# Reading mutations in a nanobody against a DUF370 protein

The starting design is a 112-residue nanobody (VHH) modelled against a DUF370 domain-containing protein from a Candidatus Fermentithermobacillaceae bacterium.

Target sequence: MAPWIPLDSGHVIHEGDIVAVIDWTQGKASRANRELVSYARAHGFLIEEGNDPKSLVLTRDKVFLLRASTRSIRKKMDRT

Starting nanobody: EVQLVESGGGLVQAGGSLRLSCVASGITDGGPWMAWYRQPPGNERDWVATIVVSAKFYADSVKGRFTVSRDNAKNTLYLQMNSLEPEDTATYYCWDFLRKIWGQGTLVTVSS

Predicted complex (target, then binder):
């Protein structure tokens, strides 16, 4: 059974759907990462958690901007 | 009808290289969000690499060896596979995020 990662917004992310976890505090300086977010927002695939996200999580069908740090998310993914 | 067509698979010795291609049939452009997956014999499909616009992501098992890229002029997704290992043996599939379609797959066999 794949564990769930609950979000502050009430959404959940299934760990098995995660493709990538990116530090957004540093990553928003990357043009490629900003283009990814712009694309996802324009097409309705972006889920944003608050106004100051710290991480970006890419899944098979959505992009999440989360308040949780990448370290916190990776710890949740390592649990059984 | 839209189809993704993979090509470039084959038999290669360990340490060798292959480049896979994926082109959309029946349309002139693919989505900017595409991925490569692979299915080893008798196993489920595993994620390999994803490209979203210009951002690229890789599974840990292939980082440093595989490169995903897109030629916008040719509307073609590529997977450059270097330093191949027997564990890379699988049928490789491309996937289009927006259209939610899979290609037919191309077989890669890496012999020791």
């Amino acid at each position: 059974m794949a564990p769930w990662i609950p979000l502050d917004s009430g959404h959940v992310i299934h760990e098995g759907d995660i493709v990538a976890v990116i530090d957004w505090t540093q990553g928003k300086a990357s043009r490629a990462n900003r283009e990814l977010v712009s694309y996802a927002r324009a097409h309705g695939f972006l889920i944003e958690e608050g106004n100051d996200p710290k991480s970006l999580v890419l899944t098979r069908d959505k992009v999440f901007l989360l308040r949780a740090s990448t370290r916190s998310i990776r710890k949740k993914m390592d649990r059984t | 009808e839209v189809q993704l067509v993979e090509s470039g698979g084959g038999l290669v010795q360990a340490g060798g290289s292959l480049r896979l291609s994926c082109v959309a049939s029946g349309i002139t452009d693919g989505g900017p969000w595409m991925a490569w997956y692979r299915q080893p014999p008798g196993n489920e499909r595993d994620w390999v690499a994803t490209i979203v616009v210009s951002a690229k992501f890789y599974a840990d098992s292939v980082k440093g060896r595989f490169t995903v890229s897109r030629d916008n002029a040719k509307n073609t997704l590529y997977l450059q596979m270097n330093s191949l290992e027997p564990e890379d043996t699988a049928t490789y599939y491309c996937w289009d995020f927006l259209r939610k379609i899979w290609g037919q797959g191309t077989l890669v066999t890496v012999s020791s």

Numbering runs sequentially along each chain, not by an antibody scheme. The nanobody's CDR2 lies against the target helix carrying A32, E35, L36 and Y39 and reaches the neighboring strands, where framework W47 also meets target V19. CDR1 spans the helix and the target's L58 to V63 stretch, while CDR3 rests mainly on loop residues F45, R60 and D61 of the target.

All structures and outcomes here are computer predictions, with no binding measured. Each mutant is compared with the running best, which changes only when a mutant outranks it.

## W95K

The nanobody's W95, in CDR3, has no steady contact with the target. What happens when it becomes lysine?

The mutant ranks about the same, so the starting design stays. K95 finds no lasting partner either, which probably explains why such a different side chain matters so little.

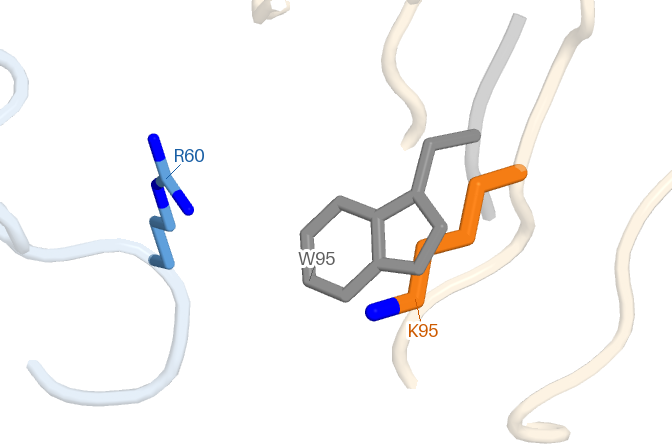
W95K near target R60, with the old side chain in gray, the new one in orange and target residues in blue. Here and below, any dashes link polar atoms that lie close in one sampled model; a bond that most other predictions lack is treated as absent in the text.

## A55V

In CDR2, A55 sits against target helix residues A32 and L36. How does valine fare there?

Predicted binding is weaker, and the model cannot place the mutant with confidence. Alanine is kept. A branched side chain may be too bulky this close to the helix.

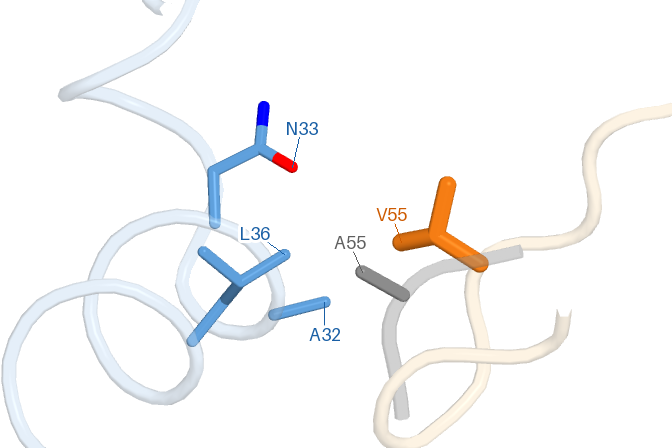
A55V with target A32, N33 and L36.

## W33Y

W33 in CDR1 touches target Y39, L58, D61, K62 and V63. What does tyrosine do in its place?

The ranking hardly moves, and tryptophan stays. Y33 retains target Y39 and V63 and hydrogen-bonds to the T59 backbone. Nanobody W95 and K100 gain hydrogen bonds to the backbone of target R60 and D61, respectively. These additions may offset the smaller ring's lost packing.

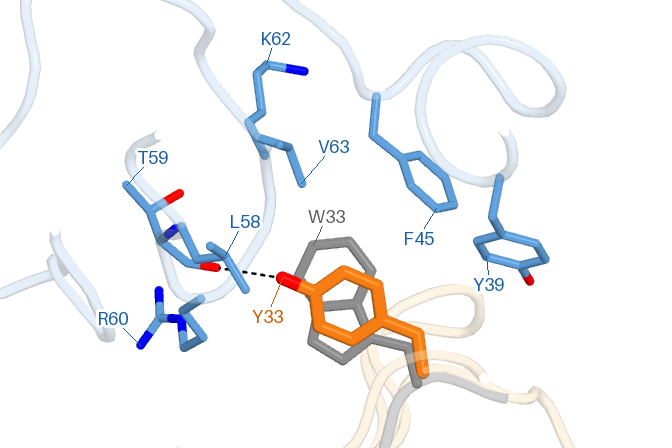
W33Y with target Y39, L58, T59, K62 and V63.

## V52W

V52 in CDR2 nestles against target L36 and L58. What follows from putting tryptophan here?

This mutant is inferior by the score and is dropped. It has no reliable pose, but a plausible reading is that the large, rigid ring cannot fit between the two leucines.

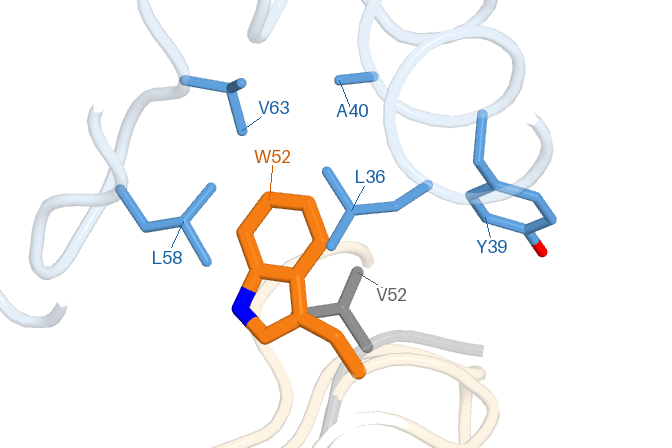
V52W with target L36, Y39, L58 and V63.

## S54V

The nanobody's S54, in CDR2, hydrogen-bonds to E35 on the target helix. How does valine compare?

The modelled interaction gets weaker and the docking becomes uncertain, so serine remains. Valine has no hydroxyl to offer the glutamate, which is the likely cost.

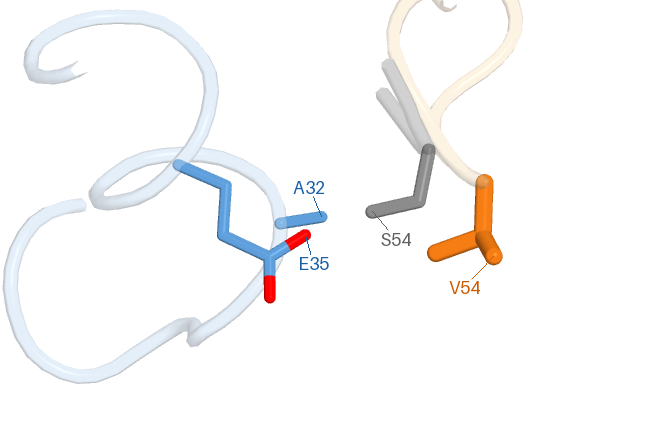
S54V with target A32 and E35.

## V52I

Nanobody V52 contacts target L36 and L58. What is the effect of isoleucine, one carbon larger?

Predicted binding is essentially unchanged, and valine stays. I52 meets the same leucines, probably because it shares valine's nonpolar character and branching near the backbone.

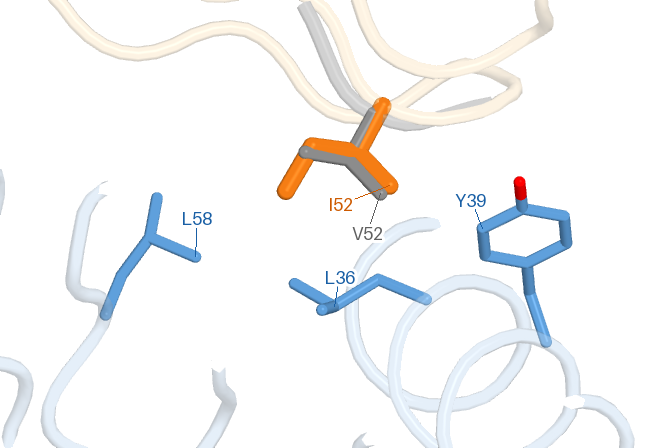
V52I with target L36, Y39 and L58.

## F57V

F57 in CDR2 covers target A20, I22, L36 and L58, a hydrophobic patch where strands and helix meet. How does the design respond to valine?

It ranks worse, with no dependable placement, and phenylalanine is retained. Valine is also hydrophobic but is probably too short to span the patch.

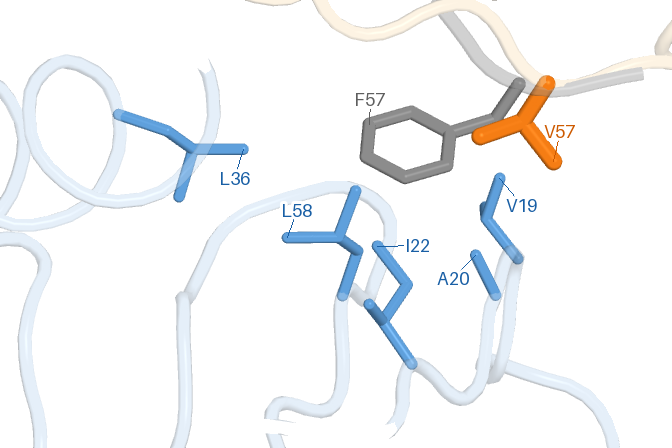
F57V with target V19, A20, I22, L36 and L58.

## L98P

L98 in CDR3 leans on target Y39 and F45. What does proline change?

Predicted binding is stronger, and L98P becomes the running best. P98 keeps only the contact with target F45, so its own packing does not explain the gain. Proline restricts the backbone and may hold CDR3 in a suitable shape.

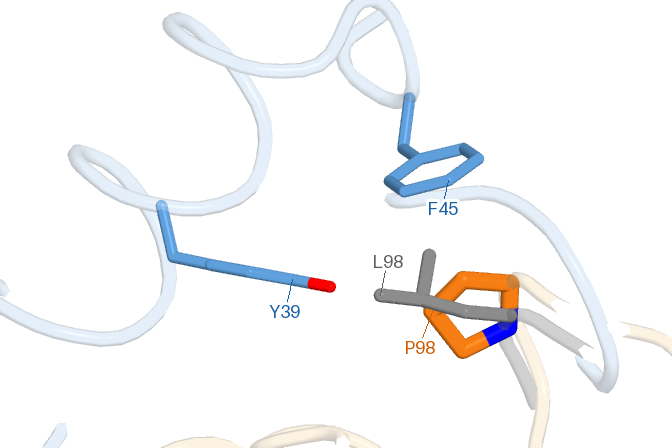
L98P with target Y39 and F45.

## A55M

In the L98P design, A55 still faces target A32 and L36. How does a long, flexible methionine do?

The mutant ranks worse and is set aside. M55 reaches the same partners, but nanobody W33 loses target F45, D61 and K62. New contacts, including nanobody Y37 and W95 on target R60, do not compensate. The added bulk may shift the whole binder.

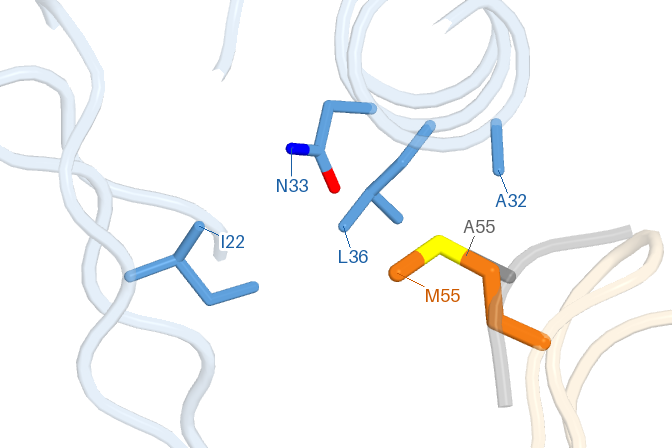
A55M with target I22, A32, N33 and L36.

## A55L

What if A55, against the same target A32 and L36, becomes leucine?

The modelled interaction weakens, so alanine stays. L55 touches both residues, but its CDR2 neighbors suffer: S54 loses its hydrogen bond to target E35, V52 leaves target L58, and F57 leaves target L36. All the larger residues tried here seem to crowd CDR2 against the helix.

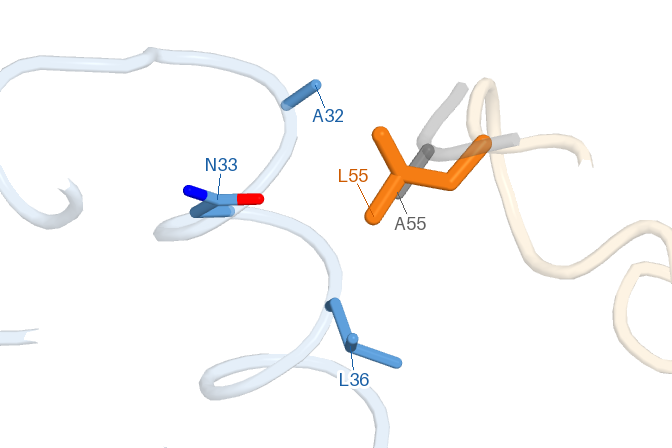
A55L with target A32, N33 and L36.

## F97Y

F97 in CDR3 now rests on the target loop at R60 and D61. What comes of adding a hydroxyl to make tyrosine?

The score shows no real difference, and the running best stands. Y97 touches only target R60, and nanobody W33 loses target V63. The hydroxyl makes no hydrogen bond to the target, so it appears to add little.

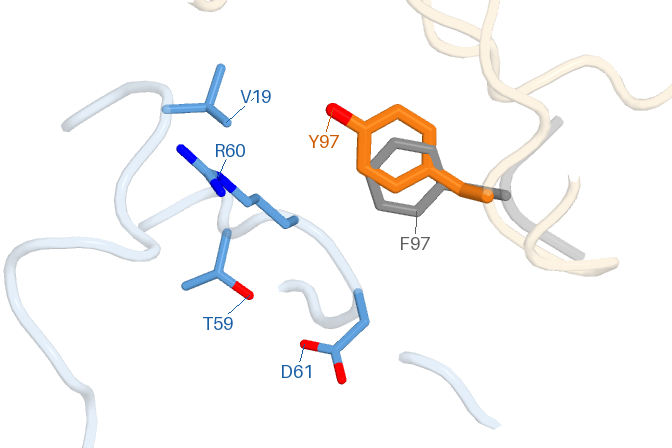
F97Y with target V19, T59, R60 and D61.

## P32M

P32 in CDR1 lies against target Y39. How does methionine rank?

It comes out about level and is not carried forward. M32 meets the same tyrosine, apparently trading one nonpolar contact for a similar one.

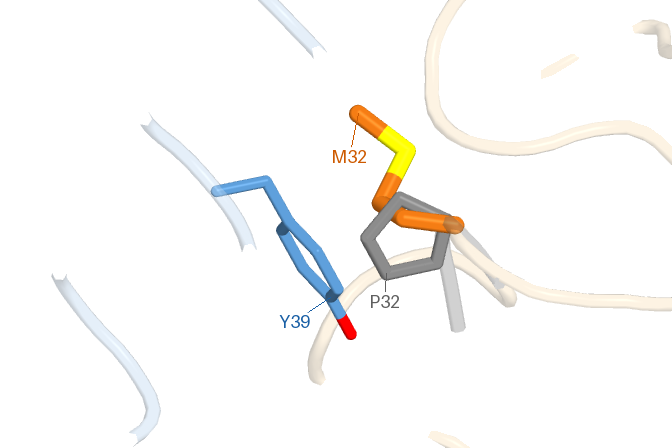
P32M with target Y39.

## V52I with P98 in place

Nanobody V52 still sits on target L36 and L58. How does isoleucine behave in the L98P design?

Again predicted binding holds steady, and valine is kept. I52 also reaches target Y39, while nanobody F97 trades target R60 for F45. The extra carbon seems to fit without being useful.

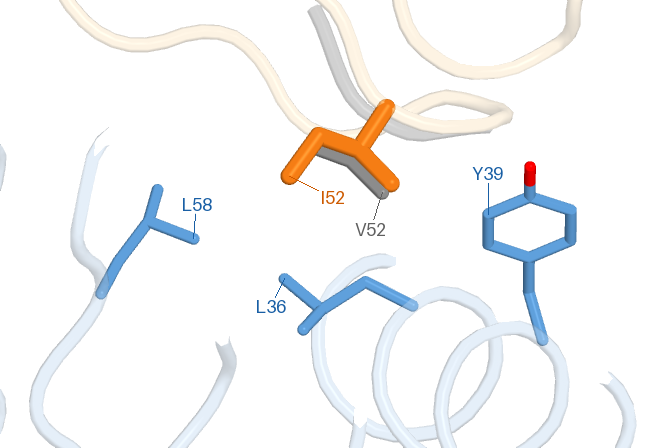
V52I with target L36, Y39 and L58.

## V52M

What happens if V52, between target L36 and L58, gives way to unbranched methionine?

The result is inferior by the score and is discarded. M52 keeps target L36 but swaps L58 for V63. Nanobody W33 also loses target L58, and A55 loses target L36, although W95 gains a hydrogen bond to the target R60 backbone. Alongside the other substitutions, this suggests a space suited to compact, branched side chains.

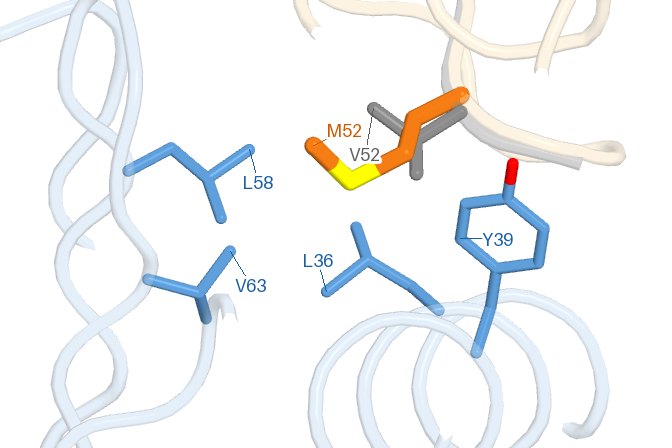
V52M with target L36, Y39, L58 and V63.

## F57R

In the running best, F57 covers target V19, A20, I22, L36 and L58. What does arginine do here?

Predicted binding is far weaker, and no trustworthy pose emerges. Phenylalanine stays. Arginine has the length that valine lacks, but burying its charge among nonpolar residues is probably costly.

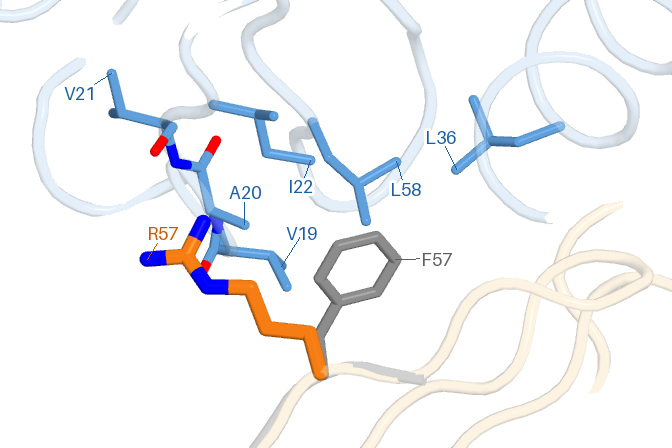
F57R, with the mutant overlaid on the earlier design's pose, beside target V19, A20, I22, L36 and L58.

## W33L

Nanobody W33 now spreads across target Y39, F45, L58, D61, K62 and V63. How does leucine compare?

It ranks far worse, cannot be docked with confidence and is rejected. Since tyrosine is tolerated, the position probably needs a broad aromatic ring rather than hydrophobicity alone.

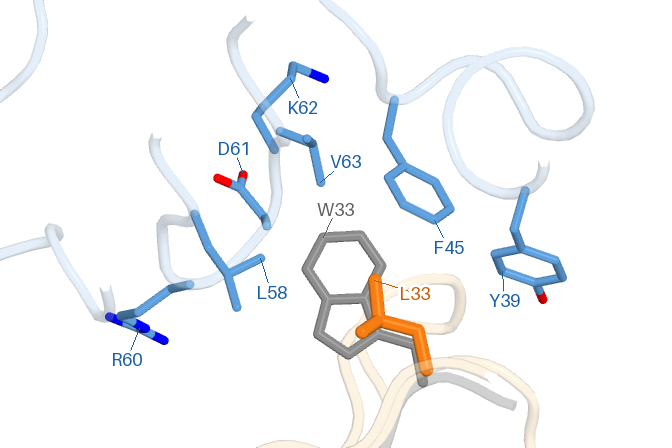
W33L with target Y39, F45, L58, D61, K62 and V63.

## P32G

The nanobody's P32 contacts target Y39. What is the effect of glycine, which has no side chain?

The modelled interaction gets stronger, and P32G joins L98P in the running best. G32 only grazes the tyrosine. Nanobody W33 gains target R60, F97 moves from target R60 to F45, and V52 loses target L58. The binder may settle a little differently, but these contacts give no clear explanation.

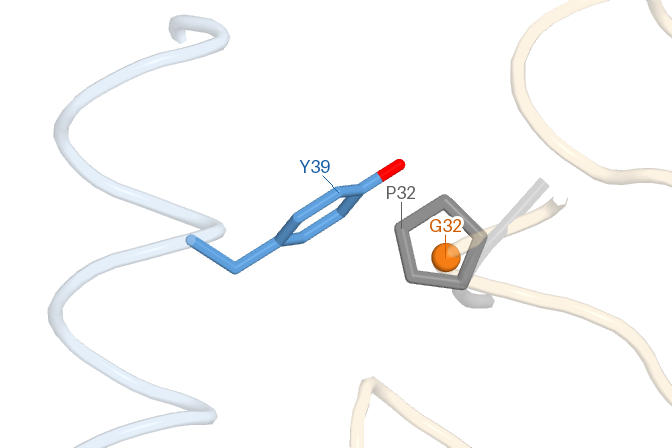
P32G with target Y39.

## F97R

Nanobody F97 now touches target F45 and D61, with target K62 nearby. What happens when it becomes arginine?

This mutant is far superior by the score and takes over as the running best. R97 keeps both contacts and adds a hydrogen bond to the backbone of target D61, despite lying near the like charge of K62. Arginine can pack with its long stem while donating hydrogen bonds from its tip, which may explain its advantage over both aromatic residues.

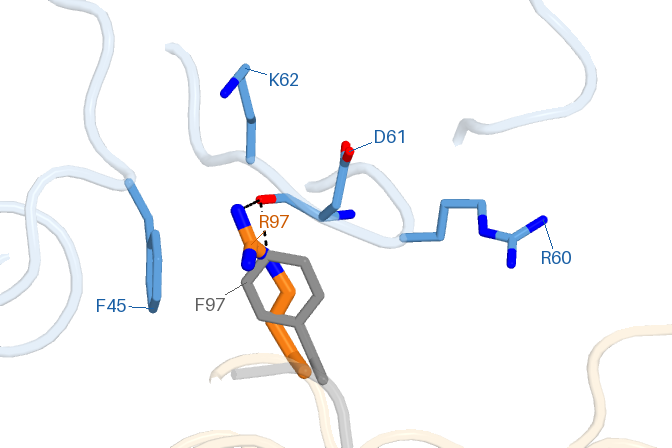
F97R with target F45, R60, D61 and K62.

## G32L

G32 in CDR1 only brushes target Y39. What does leucine bring?

The ranking is about the same, so glycine stays. L32 restores packing on the tyrosine with no predicted benefit. Because leucine matches glycine here, smallness or flexibility alone is unlikely to explain the earlier gain.

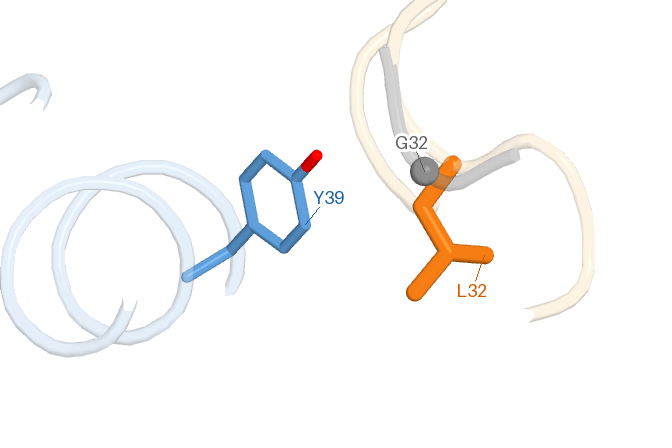
G32L with target Y39.

## The resulting design

The best design overall carries P32G, F97R and L98P. It ranks far better than the start, and its interface is predicted with confidence.

Final nanobody: EVQLVESGGGLVQAGGSLRLSCVASGITDGGGWMAWYRQPPGNERDWVATIVVSAKFYADSVKGRFTVSRDNAKNTLYLQMNSLEPEDTATYYCWDRPRKIWGQGTLVTVSS

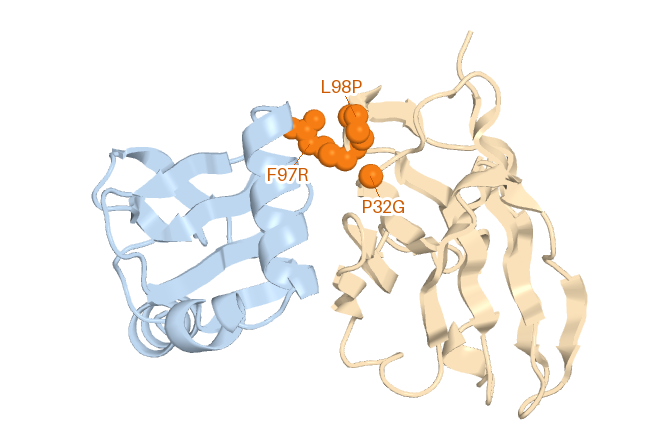
The whole final complex, with the target in pale blue, the nanobody in pale orange and the side chains that differ from the start as orange spheres.

## What this target wants from a binder

The predictions favor aromatic anchors on the target's hydrophobic surface. Binder position 33 needs a broad ring, tryptophan or tyrosine, to reach from target Y39 to V63. Position 57 is best left as phenylalanine over target V19, A20, I22, L36 and L58.

Along the target helix, the model prefers a close fit: valine or isoleucine at binder position 52, serine at 54 to hydrogen-bond with target E35, and alanine at 55. At the target loops, it favors arginine at binder position 97, reaching the D61 backbone, and proline at 98 against target F45. Binder position 32 accepts varied residues, with glycine outranking proline and leucine matching glycine, while 95 tolerates lysine.

The changes to avoid, by these predictions, are leucine at 33, a small or charged residue at 57, tryptophan or methionine at 52, loss of the hydroxyl at 54, and added bulk at 55.